Student: The target is a bacterial DUF3783 domain-containing protein.

Target sequence: MKERIVCFALGLSGEDMEKGRASFYGLNREIRLDVVAVTEDMLDAQVGKILDGVTAGFEPNNTGKQQSGATALPPDLNQYRVVMVNTMEREQVLQVMRSFKAVLRDPQELIFAVITDTARTWTFGDYIGHLGREHEHMKSRNPG

Starting minibinder: MREEVIKKLKELLEKLKKDKFVYFSEEEIKKYYKILTENGFQFSIQFEEDTFVIKASDLGEQIEKFLAQ

Every structure here is computed, and each verdict on binding comes from a predicted interface rather than a measurement.

What does E26→M do? In the binder's second helix, E26 sits close to the like-charged E89 of the target.

Tutor: It is predicted to be harmless but no help, so the starting design remains the running best. Methionine only grazes target M88. Removing the charge gains nothing, which suggests the repulsion costs little.

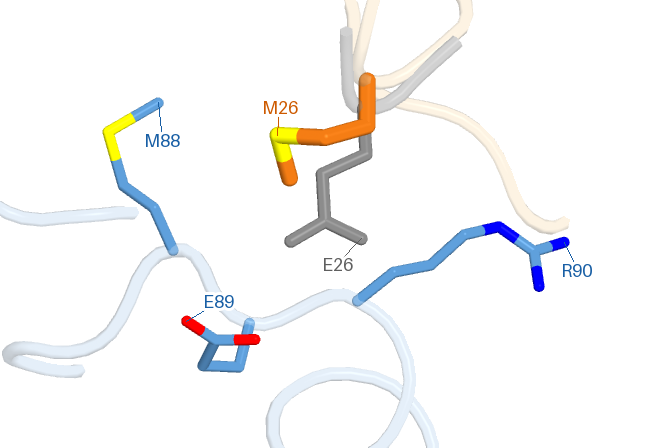
E26→M beside M88, E89 and R90, with the old side chain gray, the new one orange and target residues blue. Dashes in these pictures mark polar contacts in a single prediction; a bond that most other predictions lack is treated as absent in the text.

Student: What about F21→L + F52→R? F21, in the first strand, brushes target M138, while F52, in the third, lies against target M88, R90 and V114.

Tutor: The pair is predicted to bind worse, and no reliable pose emerges. Arginine would bring a positive charge into a largely greasy patch beside target R90, a plausible cause, though F21→L may contribute.

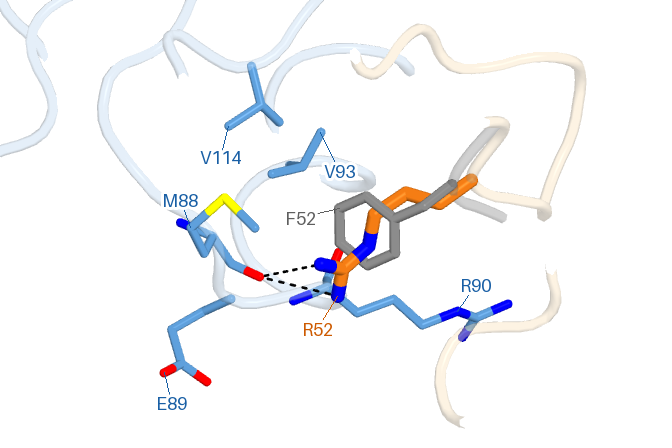
F52→R with target M88, E89, R90, V93 and V114.

Student: Next is V53→A + K55→F, both in the third strand. V53 has no consistent contact, and K55 rests on target M138.

Tutor: Predicted binding is about the same, and neither change is kept. F55 leans on target E134, and A53 skims M138. Binder F21 and Y23 gain packing, but hydrogen bonds from Q42 and S57 disappear, so gains and losses may cancel.

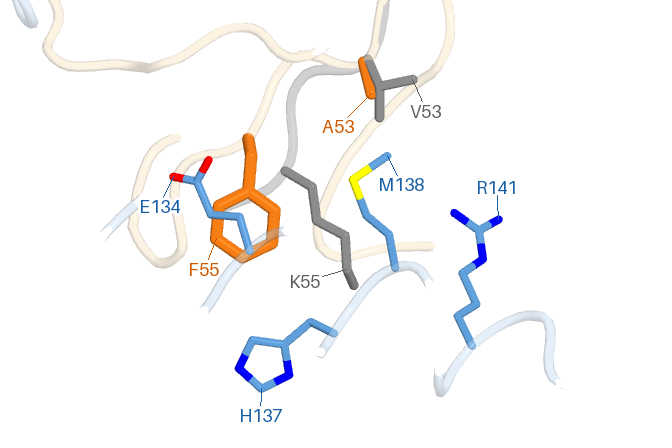
K55→F + V53→A with target E134, H137, M138 and R141.

Student: And Q46→N? This second-strand glutamine touches target L131 and hydrogen-bonds to its backbone.

Tutor: The calculation favors it, making this the running best. The shorter asparagine settles against target A113 instead. Elsewhere, binder K20 reaches target R141, K55's backbone bonds to H130, and S57 gains a bond to E134. A shorter side chain may let the neighboring binder residues sit more comfortably along that target helix.

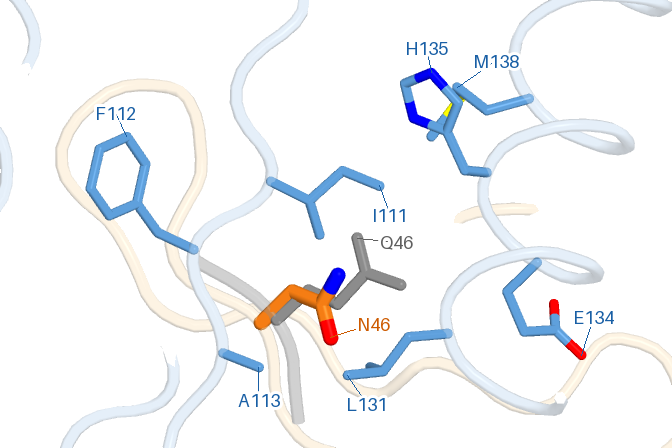
Q46→N among target I111, F112, A113, L131, E134, H135 and M138.

Student: How does K20→G + F21→K fare? Loop residue K20 lies against target R141, and F21 now touches both M138 and R141.

Tutor: It is predicted to boost binding and becomes the running best. G20 makes only glancing contact, while K21 still rests on target M138. Binder E26 gains packing on target R90, and S44 bonds to E134, though some other contacts go. Glycine may loosen the loop or remove a positive charge from beside R141, but the two changes cannot be credited separately.

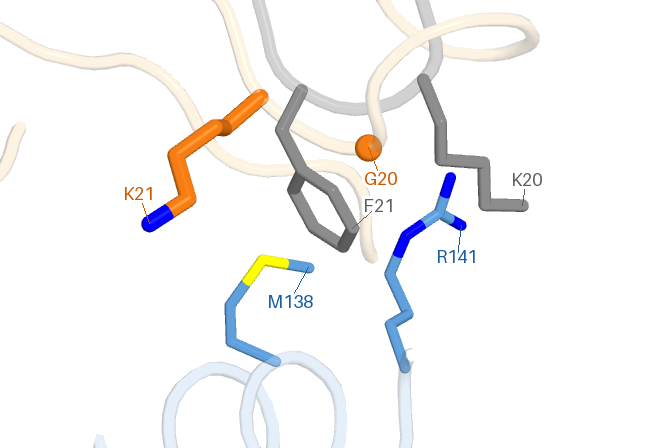
F21→K + K20→G next to target M138 and R141.

Student: What of M1→S + S57→Y? M1, at the binder's tip, has no steady contact, and loop residue S57 only brushes target H130 and E134.

Tutor: This design is predicted to bind better, and both changes carry forward. S1 stays out of the interface. Y57 spreads over target H130, R133, E134 and H137 and hydrogen-bonds to R133. A broad ring with a polar tip suits that helical face, so tyrosine is the likelier contributor, although it is not tested alone.

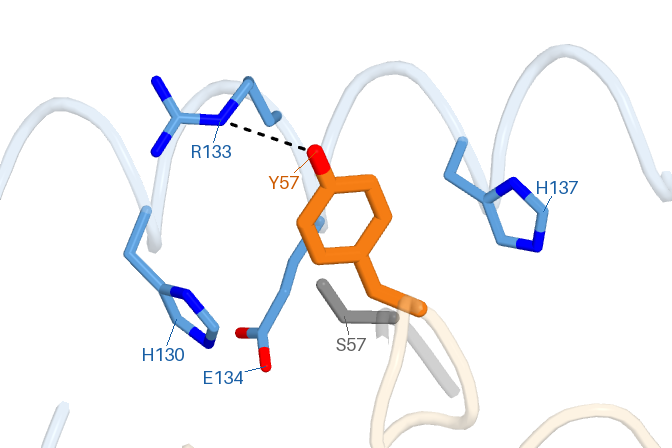
S57→Y with target H130, R133, E134 and H137.

Student: Then comes Y33→V + T51→N. Y33, in the second helix, touches target T116 and D117, bonding to D117's side chain and backbone. T51, in the third strand, grazes target R90.

Tutor: The pair is predicted to be helpful and becomes the running best. V33 keeps only the T116 contact, and N51 still grazes R90. However, binder K30 gains a salt bridge to target E89, T37 bonds to T118, and F52 reaches V93. Perhaps a smaller residue lets the helix settle closer, outweighing the lost bonds, though N51 could share the credit.

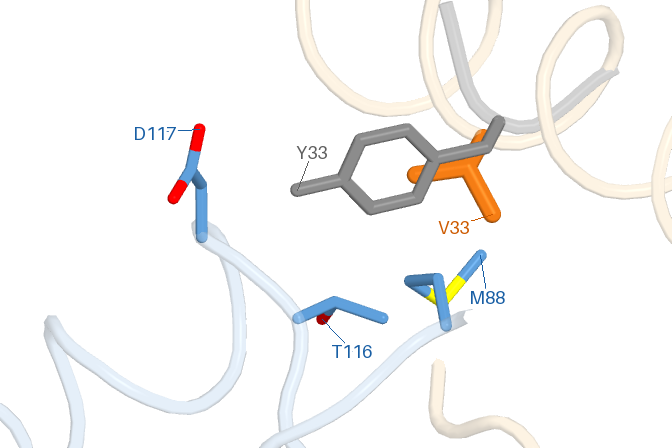
Y33→V near target M88, T116 and D117.

Student: What happens with S44→T + D50→E, both in loops? S44 bonds to target E134. D50 touches target L94, forms a salt bridge with R98 and bonds through its backbone to R90.

Tutor: The calculation is about indifferent, so the running best stands. T44 keeps its bond and adds packing on target W122, Y127, H130 and L131. E50 adds a salt bridge to R90. The contacts look richer and do not explain the lack of gain.

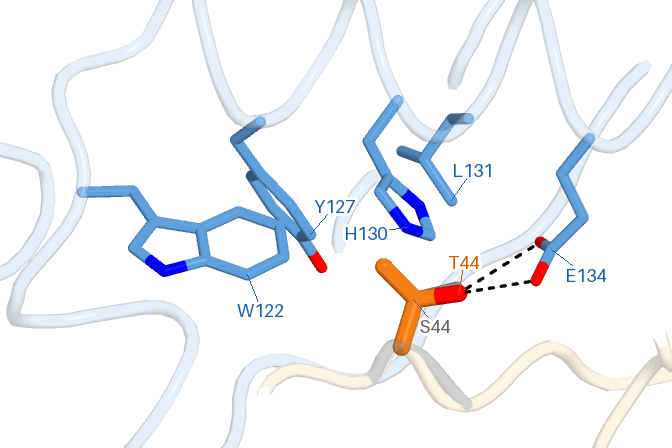
S44→T with target W122, Y127, H130, L131 and E134.

Student: And I45→T + F47→K? Loop residue I45 packs against target V114 and T116. F47, in the second strand, nestles among target R90, V93, L94 and M97. Their backbones pair with V114 and F112, respectively.

Tutor: This is predicted to bind far worse, with no dependable pose. These residues appear to join the binder to a target strand while covering nonpolar surface. A hydroxyl and a charged amine would be costly to bury there, though their shares are unknown.

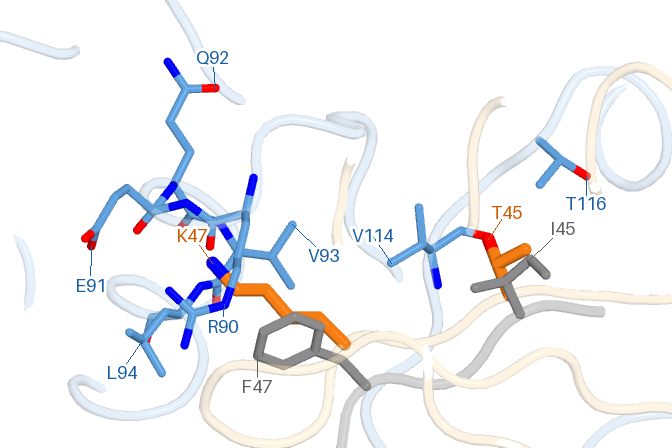
F47→K + I45→T laid onto the earlier design's pose, with target R90, E91, Q92, V93, L94, V114 and T116.

Student: What about F47→L alone, replacing the ring in that same pocket?

Tutor: It is predicted to diminish binding sharply. Leucine still touches target V93, L94 and M97, but loses the R90 contact and the backbone bond to F112. The bridge from binder K30 to target E89 also goes. Being hydrophobic seems insufficient here: the ring's size and flat shape probably hold the strand in position.

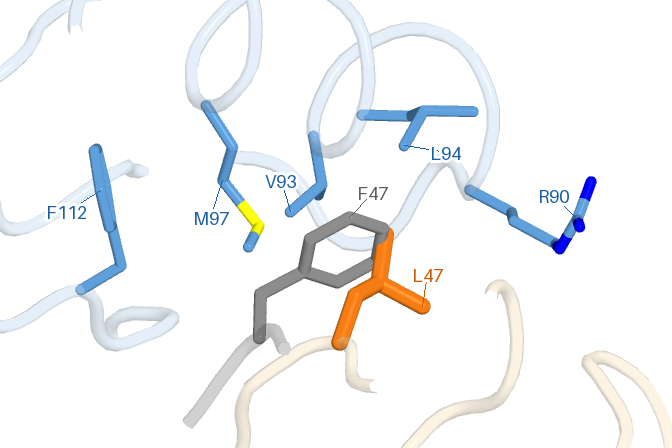
F47→L with target R90, V93, L94, M97 and F112.

Student: How about K30→R + I45→V? K30, in the second helix, touches target M88 and bridges to E89, while I45 sits on V114 and T116.

Tutor: The pair is predicted to be harmless, without displacing the running best. R30 keeps lysine's contacts and adds a bond to target M88's backbone. V45 retains both packing and backbone pairing. Each change preserves the old chemistry, a positive charge or a branched hydrocarbon, which probably explains the tolerance.

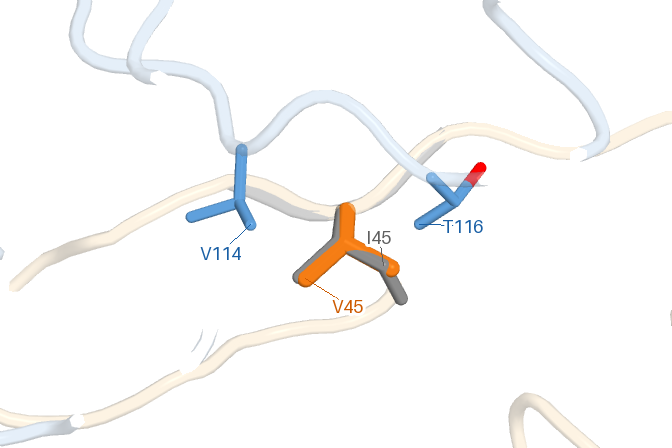
I45→V against target V114 and T116.

Student: What does D50→E do by itself, where aspartate contacts target R90, L94 and R98?

Tutor: Predicted binding hardly moves, and D50 stays. Glutamate keeps those contacts and bridges to both arginines. The extra salt bridge may be offset by the cost of fixing a longer, more flexible side chain in place.

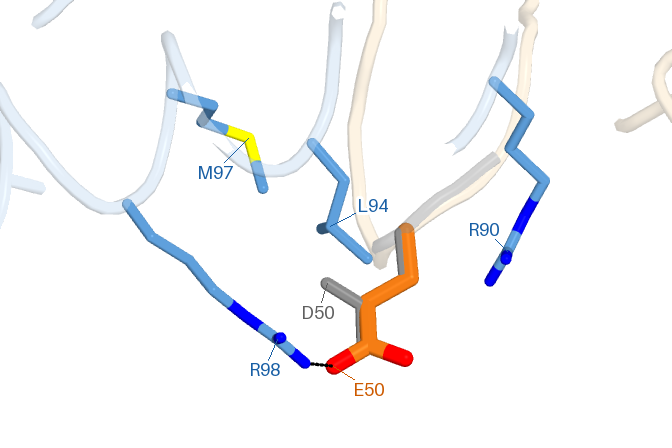
D50→E with target R90, L94, M97 and R98.

Student: Next is N51→R + F52→Q. N51 skims target R90, and F52 now covers M88, R90, V93 and V114.

Tutor: The calculation strongly disfavors it and finds no trustworthy pose. Glutamine would replace a ring on nonpolar surface with a polar amide, and R51 could repel target R90. Both designs that replace F52 lose the pose, which suggests the ring matters, though each includes another change.

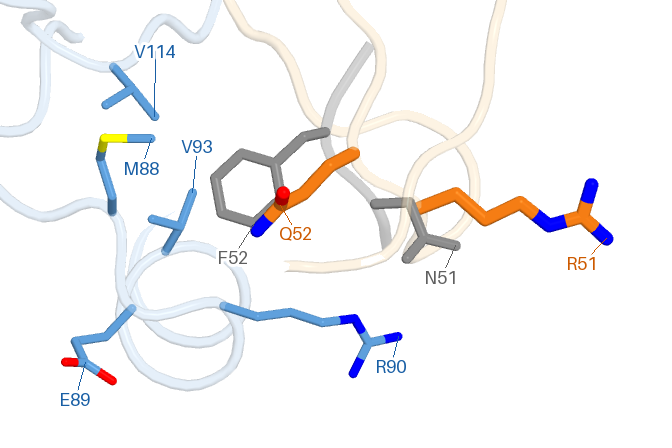
F52→Q + N51→R with target M88, E89, R90, V93 and V114.

Student: And Y57→V + D58→E? Y57 lies across target H130, R133, E134 and H137, and its loop neighbor D58 just brushes H130.

Tutor: They are predicted to be harmful. V57 reaches only target E134 and H137. E58 bonds to H130 and bridges to R133, while binder V33 and T37 lose contacts with target T116 and T118. The new polar links apparently cannot replace tyrosine's broad coverage, consistent with the earlier gain when it arrives.

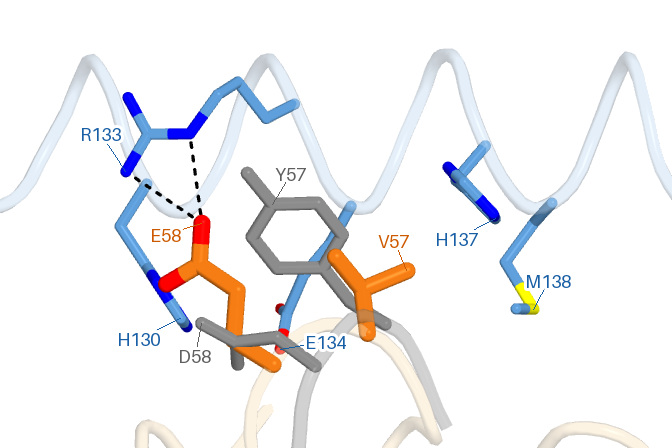
Y57→V + D58→E with target H130, R133, E134, H137 and M138.

Student: What about D19→S + D50→E? D19, in the first helix, grazes target R141, and D50 bridges to R98.

Tutor: This is predicted to bind about as well as the running best, which stays. S19 still grazes R141, and E50 again reaches both target arginines. Since D50→E alone is neutral, the charge at binder position 19 seems dispensable.

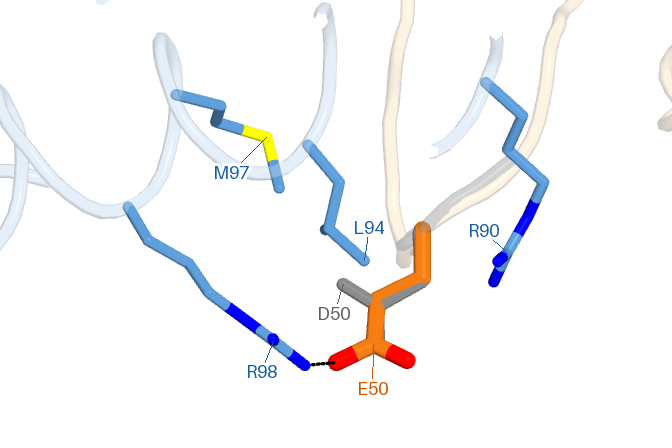
D50→E beside target R90, L94, M97 and R98.

Student: How does K31→E + Q42→P turn out? K31, in the second helix, has no steady contact. Loop residue Q42 rests on target W122 and hydrogen-bonds to it.

Tutor: It is disfavored by the calculation. P42 scarcely meets W122, and E31 remains away from the target. Binder K30 also loses its contacts with target M88 and E89, and V33 leaves T116. Proline lacks glutamine's bonding side chain and may distort the loop, though the charge reversal could also disturb the helix.

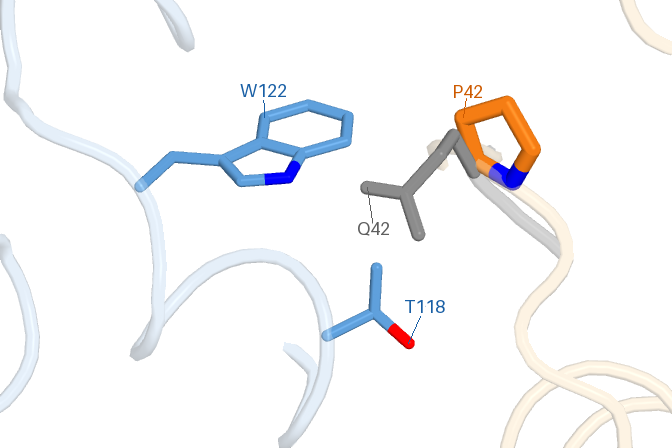
Q42→P near target T118 and W122.

Student: What about F43→L + D50→K? Loop residue F43 sits on target T118, and D50 lies against L94, paired with R98.

Tutor: The pair is predicted to diminish binding. L43 still touches T118, but K50 loses the L94 contact and puts a positive charge beside R98. Binder Q42 also loses its bond to target W122. With glutamate tolerated at position 50, charge reversal is the likely cause, although L43 may contribute.

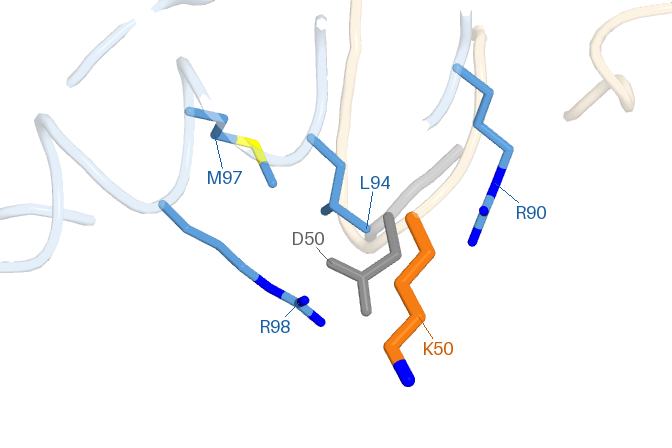
D50→K with target R90, L94, M97 and R98.

Student: And G20→A + E26→R? G20 skims target M138 and R141. E26 now packs against target E89 and R90 and bonds to R90's backbone.

Tutor: This is predicted to bind far worse, and no convincing pose remains. Arginine might attract E89, but it would also sit near R90 and could disrupt the backbone bond. Alanine might restrict the loop. Methionine at 26 is harmless in the starting design, so glutamate itself need not be essential, and the cause is unresolved.

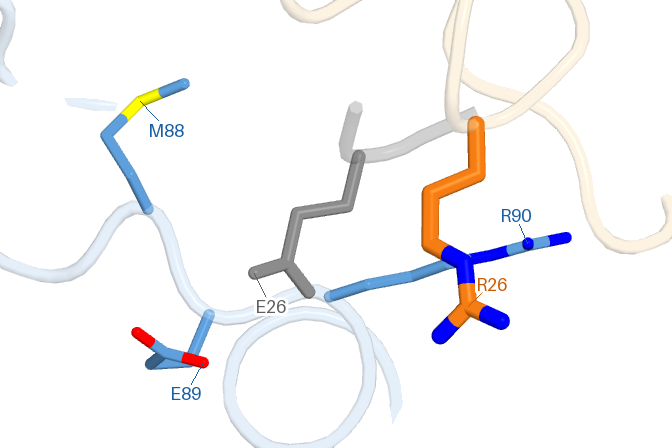
E26→R with target M88, E89 and R90.

Student: Which design is best overall, and what does this target want?

Tutor: The best carries M1→S + K20→G + F21→K + Y33→V + Q46→N + T51→N + S57→Y. It is predicted to bind far better than the start, with a confidently modelled interface.

Its sequence is: SREEVIKKLKELLEKLKKDGKVYFSEEEIKKYVKILTENGFQFSINFEEDNFVIKAYDLGEQIEKFLAQ

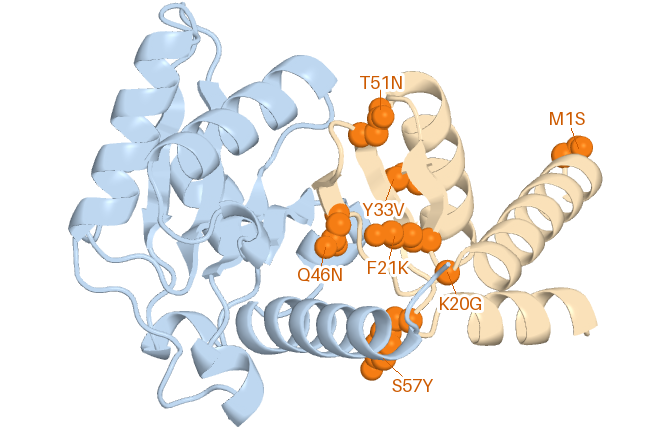
The whole final complex, with the target pale blue, the binder pale orange and side chains that differ from the start as orange spheres.

Tutor: The predictions favor a hydrophobic core at the interface: binder F47 among target V93, L94 and M97, F52 over M88, R90, V93 and V114, and isoleucine or valine at 45. The backbones of 45 and 47 should stay paired with the target strand. F47 has the clearest support, since even leucine falls far short.

Around that core, they favor asparagine over glutamine at 46, tyrosine at 57 across the target's H130 to H137 stretch, an acidic residue at 50 facing R98, and a basic one at 30 facing E89. Q42 against target W122, G20 with K21, and V33 with N51 are worth keeping, though their evidence comes from paired changes.

They argue against polar or charged replacements in the core, a smaller residue at 57, proline at 42, and positive charges at 26, 50 or 51 near the target's arginines, again mostly on paired evidence. Extra contacts alone are no assurance of better predicted binding.